Substitutions in a minibinder against a putative serine-protein kinase

The binder covers a largely helical surface on a putative serine-protein kinase from Rhodobacterales, where leucine, phenylalanine and methionine side chains lie among charged residues. The 84-residue minibinder meets it mainly through its first and third helices. All structures and binding effects here are computed, and experiments might show otherwise.

Target sequence: MESEQLRPFRVCVESGQYAAREALREFLDALRPLKLDVEESGTIELVLAEVLNNIVEHAYPPSQPSGPIAIECAHRQDGLILKIKDEGHAMPDGKMPLGELTPLDVELEDMPEGGFGWFLISHLAKDVRYARVGHENHLNMRLAVGTS

Starting design: SILAKVTLKLFIKVMEKLPEELGLNPEESEEFNKIIDKLYEIADDEDFFDDFDDDDFWDFIRDFKKDFQSYFKSVIKDRKKKKK

Predicted starting complex, target first:
């Protein structure tokens, strides 16, 4: 029996020092019906941890009130479609360009300030796009997991 | 746990591509690979992750990300000195 399709779902947490851990646990629990193997789960964990830590660090810095983080997931034949949204500050200049992110967008000068985190995301996820929509940051991507 | 071990190995596999993709010279690459070698040694230790909870794993990853950040700052600084 192949992986079953899963209804679209949404995980919401408030930003804070435990937000990434809380969101990731809920997200992986929601994926249990797909019976992903350990490598697929590791891919999800690594990408989401990096994304969520960036949101907590840069969109909701300690000098600002906390705010919501939402992860929307849809399961398709070509993997998991993720939309990660927050209402915090726009991403800093040069850390995530507007539009599509590719592995070729990463430069040595970006590495000390988190550029290797985006390097990691660009190598593990497909169709990565960042946009500022109104007062929200929207990060879209596809993870090629759950395809079998 | 098995998940933590697999996640670390995936992290290492992606990060080890950086020297080539960034065009590091042999000396710079050797220093980078010392960090990679430490991570592989830990990833191969069967007992290291047995008692890790989620917070321990994330703290471990965060500490090594700081090592990489420090490495890159050093490379950039050294290159600017030599190109004065």
């Amino acid at each position: 029996m192949e992986s079953e399709q899963l209804r679209p779902f949404r995980v919401c947490v408030e930003s804070g020092q435990y937000a990434a851990r809380e969101a990731l646990r809920e997200f992986l629990d929601a994926l249990r019906p797909l019976k992903l193997d350990v490598e697929e789960s590791g891919t999800i964990e690594l990408v989401l941890a990096e994304v969520l830590n960036n949101i907590v660090e840069h969109a909701y810095p300690p000098s600002q009130p906390s705010g919501p983080i939402a992860i929307e997931c849809a399961h398709r034949q070509d993997g998991l479609i993720l939309k990660i949204k927050d209402e915090g500050h726009a991403m800093p200049d040069g850390k995530m360009p507007l539009g599509e992110l590719t592995p070729l967008d990463v430069e040595l000068e970006d590495m000390p300030e988190g550029g290797f985190g985006w390097f990691l995301i660009s190598h593990l996820a497909k169709d990565v796009r960042y946009a500022r929509v109104g007062h929200e940051n929207h990060l879209n991507m596809r993870l090629a997991v759950g395809t079998s | 746990s098995i998940l933590a071990k697999v996640t670390l190995k995936l992290f290492i596999k992606v990060m080890e591509k950086l020297p080539e993709e960034l065009g590091l010279n042999p000396e710079e690459s050797e220093e980078f690979n010392k960090i990679i070698d430490k991570l592989y040694e830990i990833a191969d230790d069967e007992d290291f992750f047995d008692d890790f909870d989620d917070d321990d794993f994330w703290d471990f990853i965060r500490d090594f990300k700081k090592d990489f950040q420090s490495y890159f700052k050093s490379v950039i600084k050294d290159r600017k000195k030599k190109k004065k």

Each variant is made from the running best, initially the starting design, and compared with it. Substitutions are always in the binder.

The first variant has valine in place of Leu3, leucine in place of Phe11 and glutamine in place of Leu18, and is strongly disfavored by the calculation. Originally, Leu3 rests on target Val38, Ser41 and Glu45, Phe11 on target Leu46 and Leu120, and Leu18 on target Met111 and Phe119. No reliable complex emerges, perhaps because smaller or polar side chains cover this hydrophobic surface poorly.

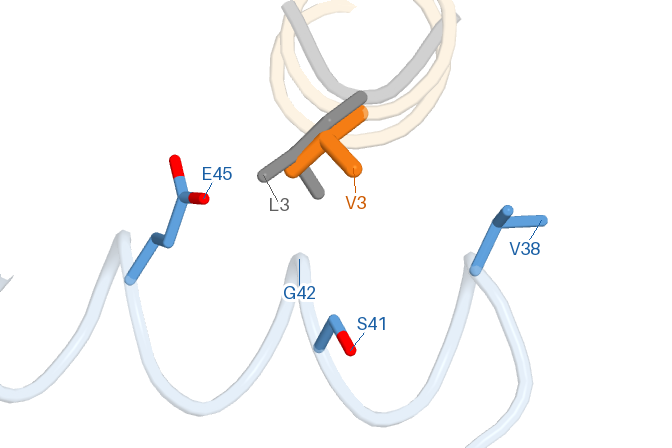
Valine in place of Leu3 near target Val38, Ser41 and Glu45, with the old side chain gray, the new one orange and target residues blue. Throughout, dashed lines are the polar contacts of just the one model drawn; some don't hold up in repeat predictions, and the text doesn't count them.

Alanine in place of Val6 and threonine in place of Asp55 leave predicted affinity about the same. Position 6 keeps target Val38 but loses Glu39, while position 55 gives up its salt bridge to target Arg21. Neither lost interaction seems essential, and the starting design stays.

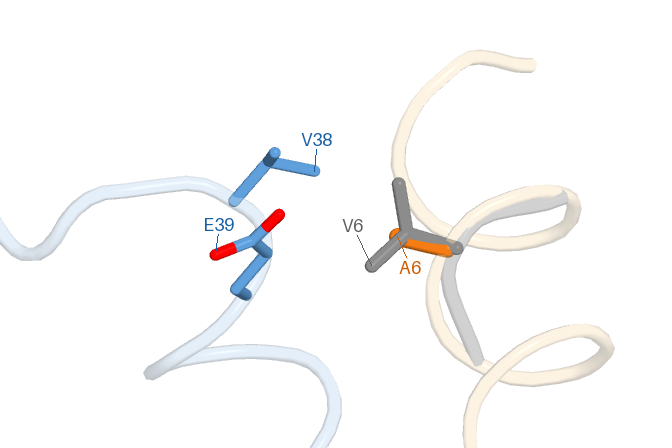
Alanine in place of Val6, beside target Val38 and Glu39.

Proline in place of Leu3, tyrosine in place of Asp54 and histidine in place of Phe68 are predicted to impair binding. Tyr54 gains contact with target Glu45, but Pro3 has no lasting partner and His68 leaves target Phe116. The lost nonpolar packing may outweigh the gain.

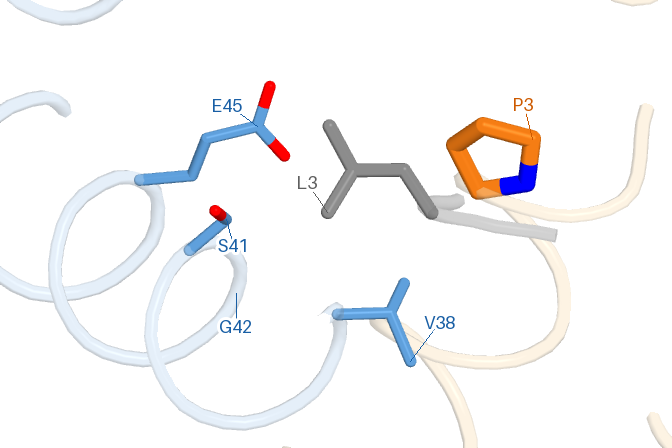
Proline in place of Leu3, near target Val38, Ser41 and Glu45.

With glutamate in place of Gln69 and tyrosine in place of Arg79, predicted affinity is lower. On the third helix, Glu69 trades contact with target Pro112 for hydrogen bonds to the target backbone from Gly114 to Phe116, and Tyr79 loses target Leu108. Those bonds may not repay the cost of drawing a carboxylate out of water.

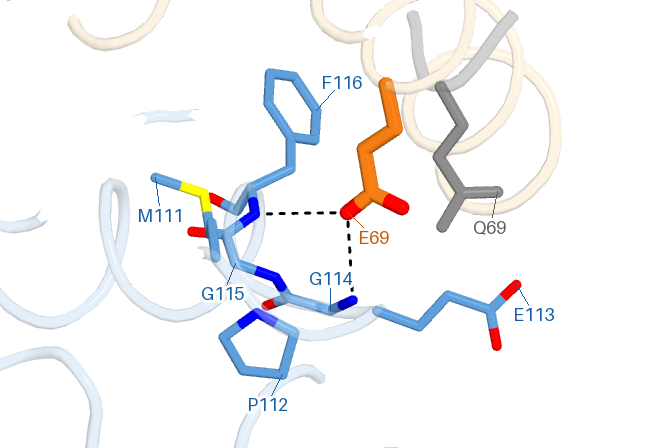
Glutamate in place of Gln69, along target Met111 to Phe116.

Aspartate in place of Val6, arginine in place of Thr7 and threonine in place of Lys65 are predicted to impair binding greatly. Arg7 turns a hydrogen bond with target Glu45 into a salt bridge, but the bridge from position 65 to target Glu50 disappears and the binder shifts. Asp6 may also sit poorly near acidic target Glu39.

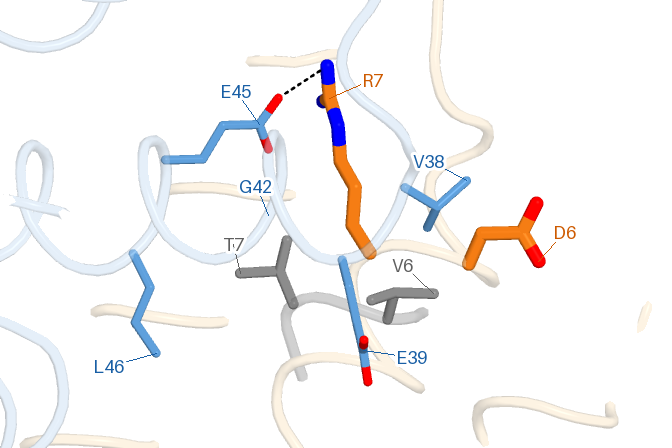
Arginine in place of Thr7 and aspartate in place of Val6, with target Val38, Glu39 and Glu45.

Lysine in place of Glu21 and aspartate in place of Gln69 are disfavored by the calculation. Binder position 21 stays against target Phe119 but loses its hydrogen bond to target His123, which binder Lys17 takes over. The shorter Asp69 no longer reaches target Pro112, possibly adding to the cost.

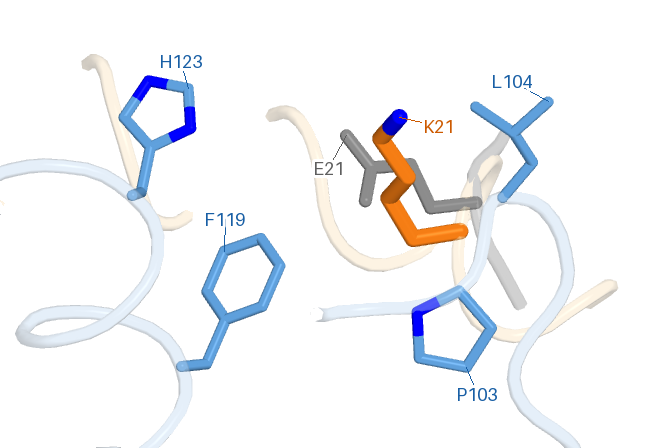
Lysine in place of Glu21, near target Phe119 and His123.

Proline in place of Leu10, methionine in place of Glu21 and phenylalanine in place of Arg79 give much lower predicted affinity. Leu10 lies against target Thr43, Leu46 and Leu124, whereas the variant cannot be placed with confidence. Proline lacks a backbone amide hydrogen and plausibly disrupts the first helix.

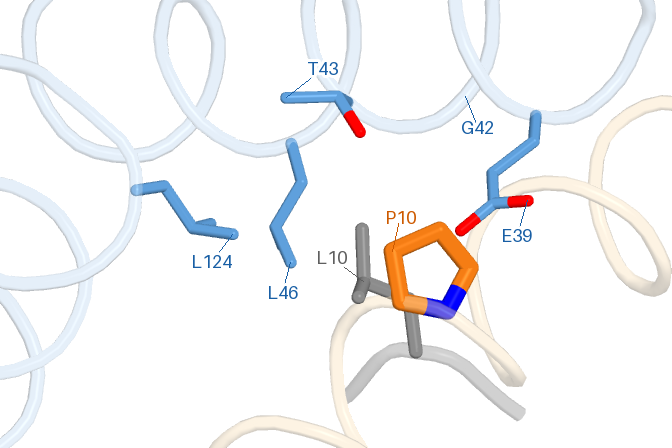
Proline in place of Leu10, among target Thr43, Leu46 and Leu124.

Isoleucine in place of both Leu3 and Met15, with lysine in place of Gln69, makes little difference to predicted binding. Each position narrows to one target partner: Val38, Phe116 and Pro112, respectively. New packing of binder Phe11 and Leu18 against target Phe116 may compensate. The substitutions are not kept.

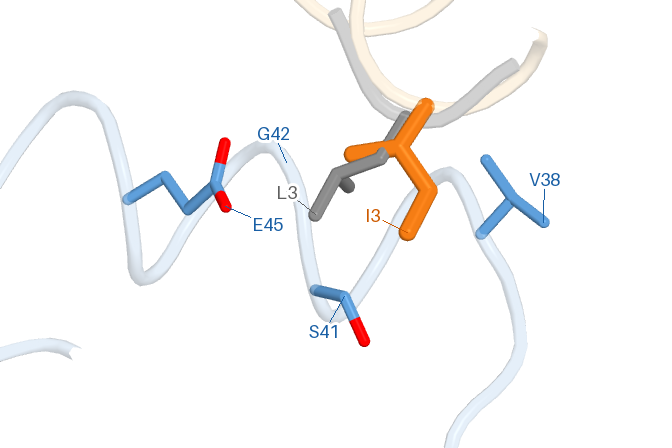
Isoleucine in place of Leu3, near target Val38, Ser41 and Glu45.

Threonine in place of Val6, isoleucine in place of Leu10 and arginine in place of Lys73 are predicted to improve binding. Ile10 retains target Leu46 and Leu124 and exchanges Thr43 for Glu39 and Gly42, while Thr6 and Arg73 keep their predecessors' partners. Binder Gln69 gains a hydrogen bond to the backbone of target Pro112. Isoleucine's branching may fit better, though its share cannot be separated. All three substitutions enter the running best.

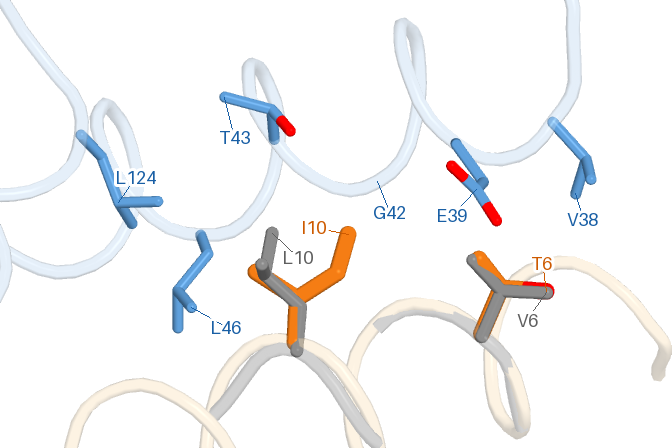
Isoleucine in place of Leu10 and threonine in place of Val6, with target Val38, Glu39, Gly42, Leu46 and Leu124.

Tyrosine in place of Phe68, methionine in place of Phe72 and glutamate in place of Arg79 are strongly disfavored by the calculation. Tyr68 sits more firmly on target Phe116, but Met72 touches only target Leu108, where the ring also covered Met111 and Pro112. Glu79 loses target Leu108. This patch seems to need broad coverage.

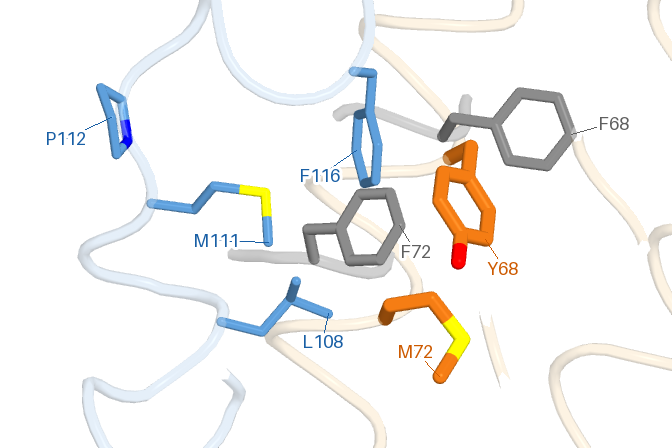
Methionine in place of Phe72 and tyrosine in place of Phe68, with target Leu108, Met111, Pro112 and Phe116.

With tyrosine in place of Glu21, glutamate in place of Asp54 and serine in place of Asp55, predicted affinity is essentially unchanged. Tyr21 swaps the hydrogen bond to target His123 for bonds to the backbone of target Pro103 and Val106. Ser55 replaces the salt bridge to target Arg21 with a hydrogen bond, and Glu54 approaches the like charge of target Glu45. Gains and losses may cancel, and the running best stands.

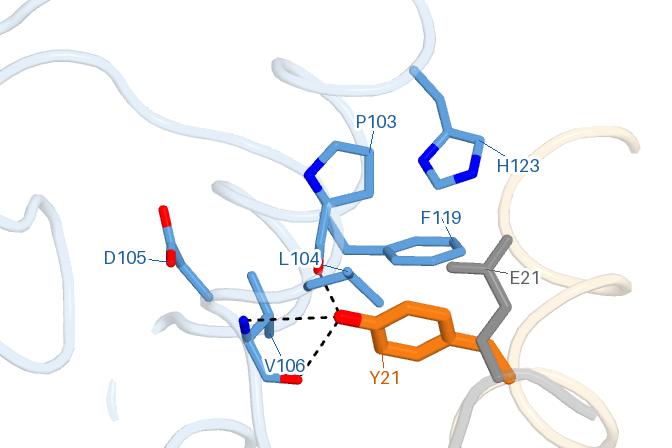
Tyrosine in place of Glu21, near target Pro103, Val106, Phe119 and His123.

Alanine in place of both Val14 and Val75, with isoleucine in place of Arg79, sharply lowers predicted affinity. Val14 nestles among target Phe119, Leu120, His123 and Leu124, of which alanine reaches only His123. Positions 75 and 79 both release target Leu108. Underfilled hydrophobic space is a likely cause.

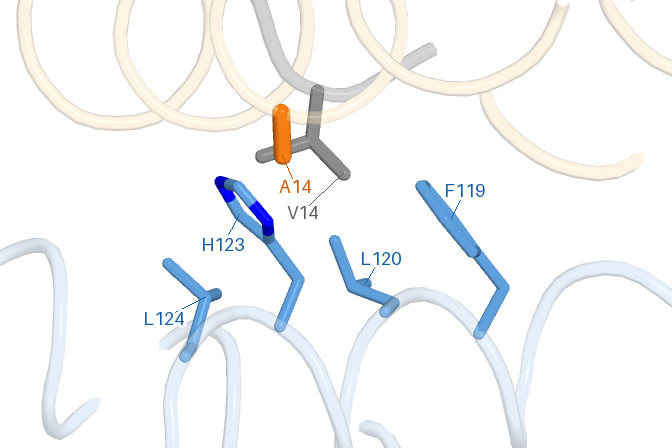
Alanine in place of Val14, among target Phe119, Leu120, His123 and Leu124.

Phenylalanine in place of Thr7, glutamate in place of Leu18 and aspartate in place of Trp58 are predicted to impair binding severely. No dependable bound arrangement is found. Leu18 had covered target Met111 and Phe119, and Trp58 target Glu45 and Ala49, so acids probably suit neither site. Phe7 may also crowd target Leu46.

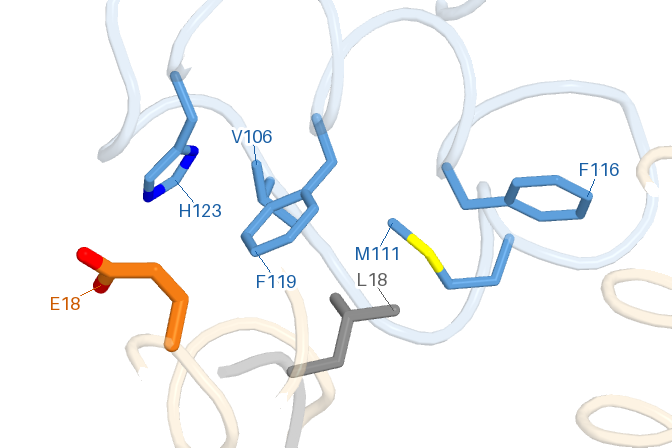
Glutamate in place of Leu18, overlaid on the earlier design's pose, near target Met111 and Phe119.

Tyrosine in place of Leu18 and glutamine in place of Glu21 are heavily disfavored by the calculation. Tyr18 keeps target Met111 and Phe119 and adds Phe116, while Gln21 loses the bond to target His123. Binder Met15 and Leu22 shed contacts, suggesting that the ring displaces its neighbors, but the contacts do not fully explain so large a drop.

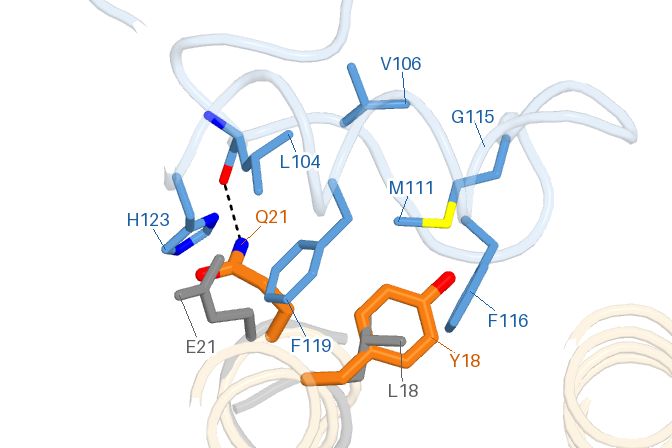
Tyrosine in place of Leu18 and glutamine in place of Glu21, with target Met111, Phe116, Phe119 and His123.

With tryptophan in place of Ile10 and glycine in place of Leu24, predicted affinity is far lower. The variant has no trustworthy placement. Leu24, in a loop, only grazed target Leu108, so the likelier cause is an indole too large for the space between target Gly42, Leu46 and Leu124, although glycine could also loosen the binder.

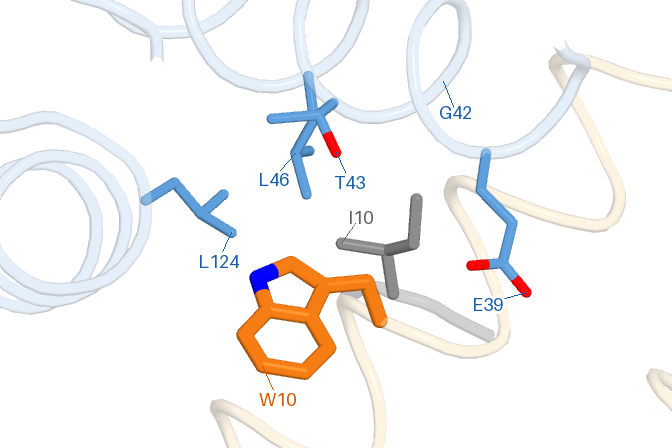
Tryptophan in place of Ile10, overlaid on the earlier design's pose, among target Gly42, Leu46 and Leu124.

Histidine in place of Leu3 and arginine in place of Lys13 are favored by the calculation. His3 keeps only target Val38, while Arg13 forms a salt bridge to target Glu39 where lysine had no persistent contact. The added charge pair is a plausible, unisolated source of the gain. Both substitutions join the running best.

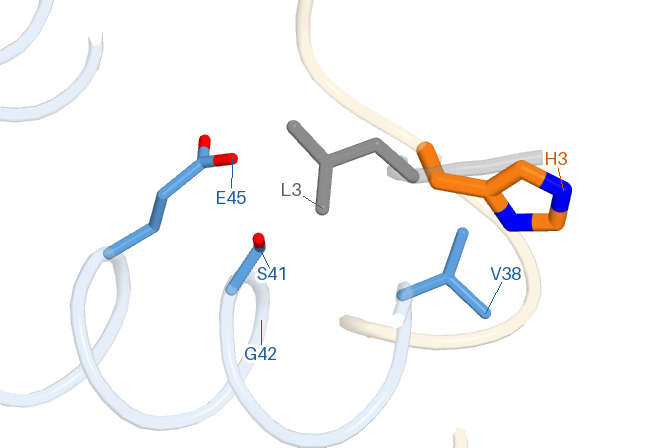
Histidine in place of Leu3, near target Val38, Ser41 and Glu45.

Histidine in place of Ile10, glutamate in place of Asp55 and methionine in place of Phe72 give much lower predicted affinity. Glu55 preserves the bridge to target Arg21. His10 hydrogen-bonds to target Thr43 but brings polarity against two target leucines, and Met72 loses all the ring's steady contacts. Either of these last two changes could be costly.

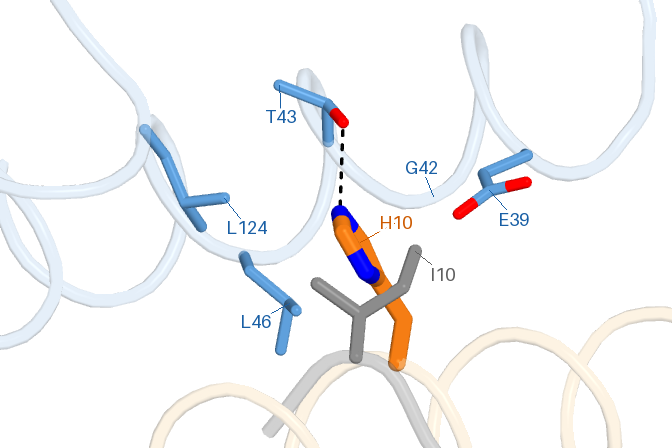
Histidine in place of Ile10, among target Thr43, Leu46 and Leu124.

Tyrosine in place of Glu21, methionine in place of Leu22 and leucine in place of Phe68 are about neutral in the calculation. Tyr21 and Met22 reach target Leu101, perhaps offsetting their lost contacts with target His123, Glu107 and Leu108. Leu68 still meets target Phe116. None is carried forward.

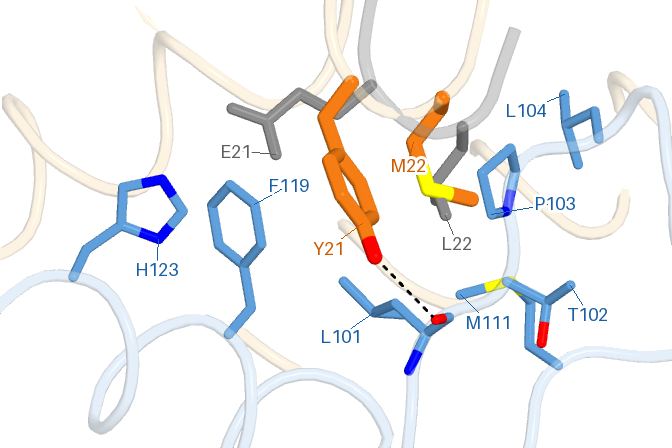
Methionine in place of Leu22 and tyrosine in place of Glu21, with target Leu101, Leu104, Met111 and Phe119.

Isoleucine in place of Thr7 and leucine in place of Phe11 are predicted to impair binding. Ile7 adds contact with target Glu45, but Leu11 meets only target Leu120, whereas phenylalanine spanned target Leu46 and Phe116. The ring's reach may matter here.

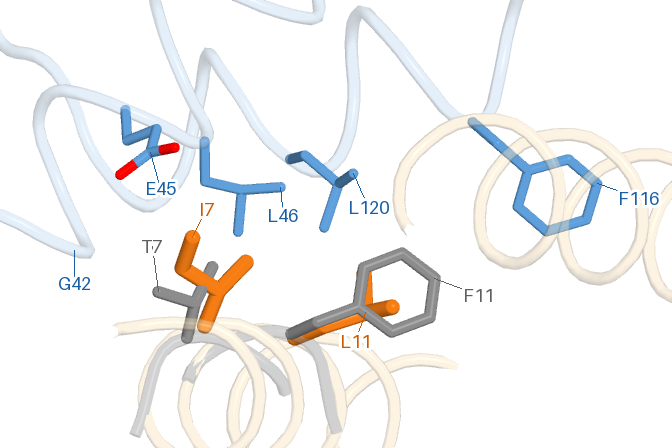
Isoleucine in place of Thr7 and leucine in place of Phe11, with target Glu45, Leu46, Phe116 and Leu120.

The overall best design carries His3, Thr6, Ile10, Arg13 and Arg73. Its predicted affinity is higher than the starting design's, and its interface is modelled with confidence.

Final design: SIHAKTTLKIFIRVMEKLPEELGLNPEESEEFNKIIDKLYEIADDEDFFDDFDDDDFWDFIRDFKKDFQSYFRSVIKDRKKKKK

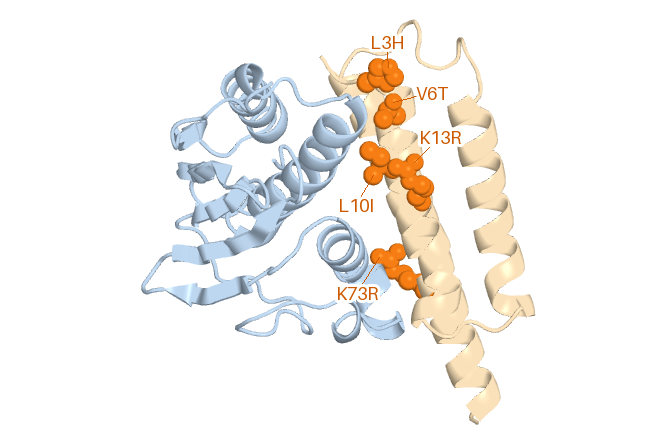
The whole final complex, with the target pale blue, the binder pale orange and side chains that differ from the start as orange spheres.

Because every variant combines substitutions, preferences at single positions are inferences. The predictions favor a closely fitted hydrophobic face on the binder's first helix: branched aliphatic residues at 10 and 14 against target Leu124 and its neighbors, phenylalanine at 11 over target Leu46 and Phe116, and leucine at 18 against target Met111 and Phe119. On the third helix, they favor phenylalanine at 72 across target Leu108, Met111 and Pro112. Binder Arg13 and Lys65 supply positive partners for target Glu39 and Glu50. Binder Trp58 and Arg79 appear worth retaining, as every variant replacing them is disfavored.

Binder positions 3, 6, 21 and 55 accept some variety. The predictions argue against proline, tryptophan or histidine at 10, a smaller side chain at 11 or 14, polar or bulky replacements at 18, an acid at 69, and methionine at 72.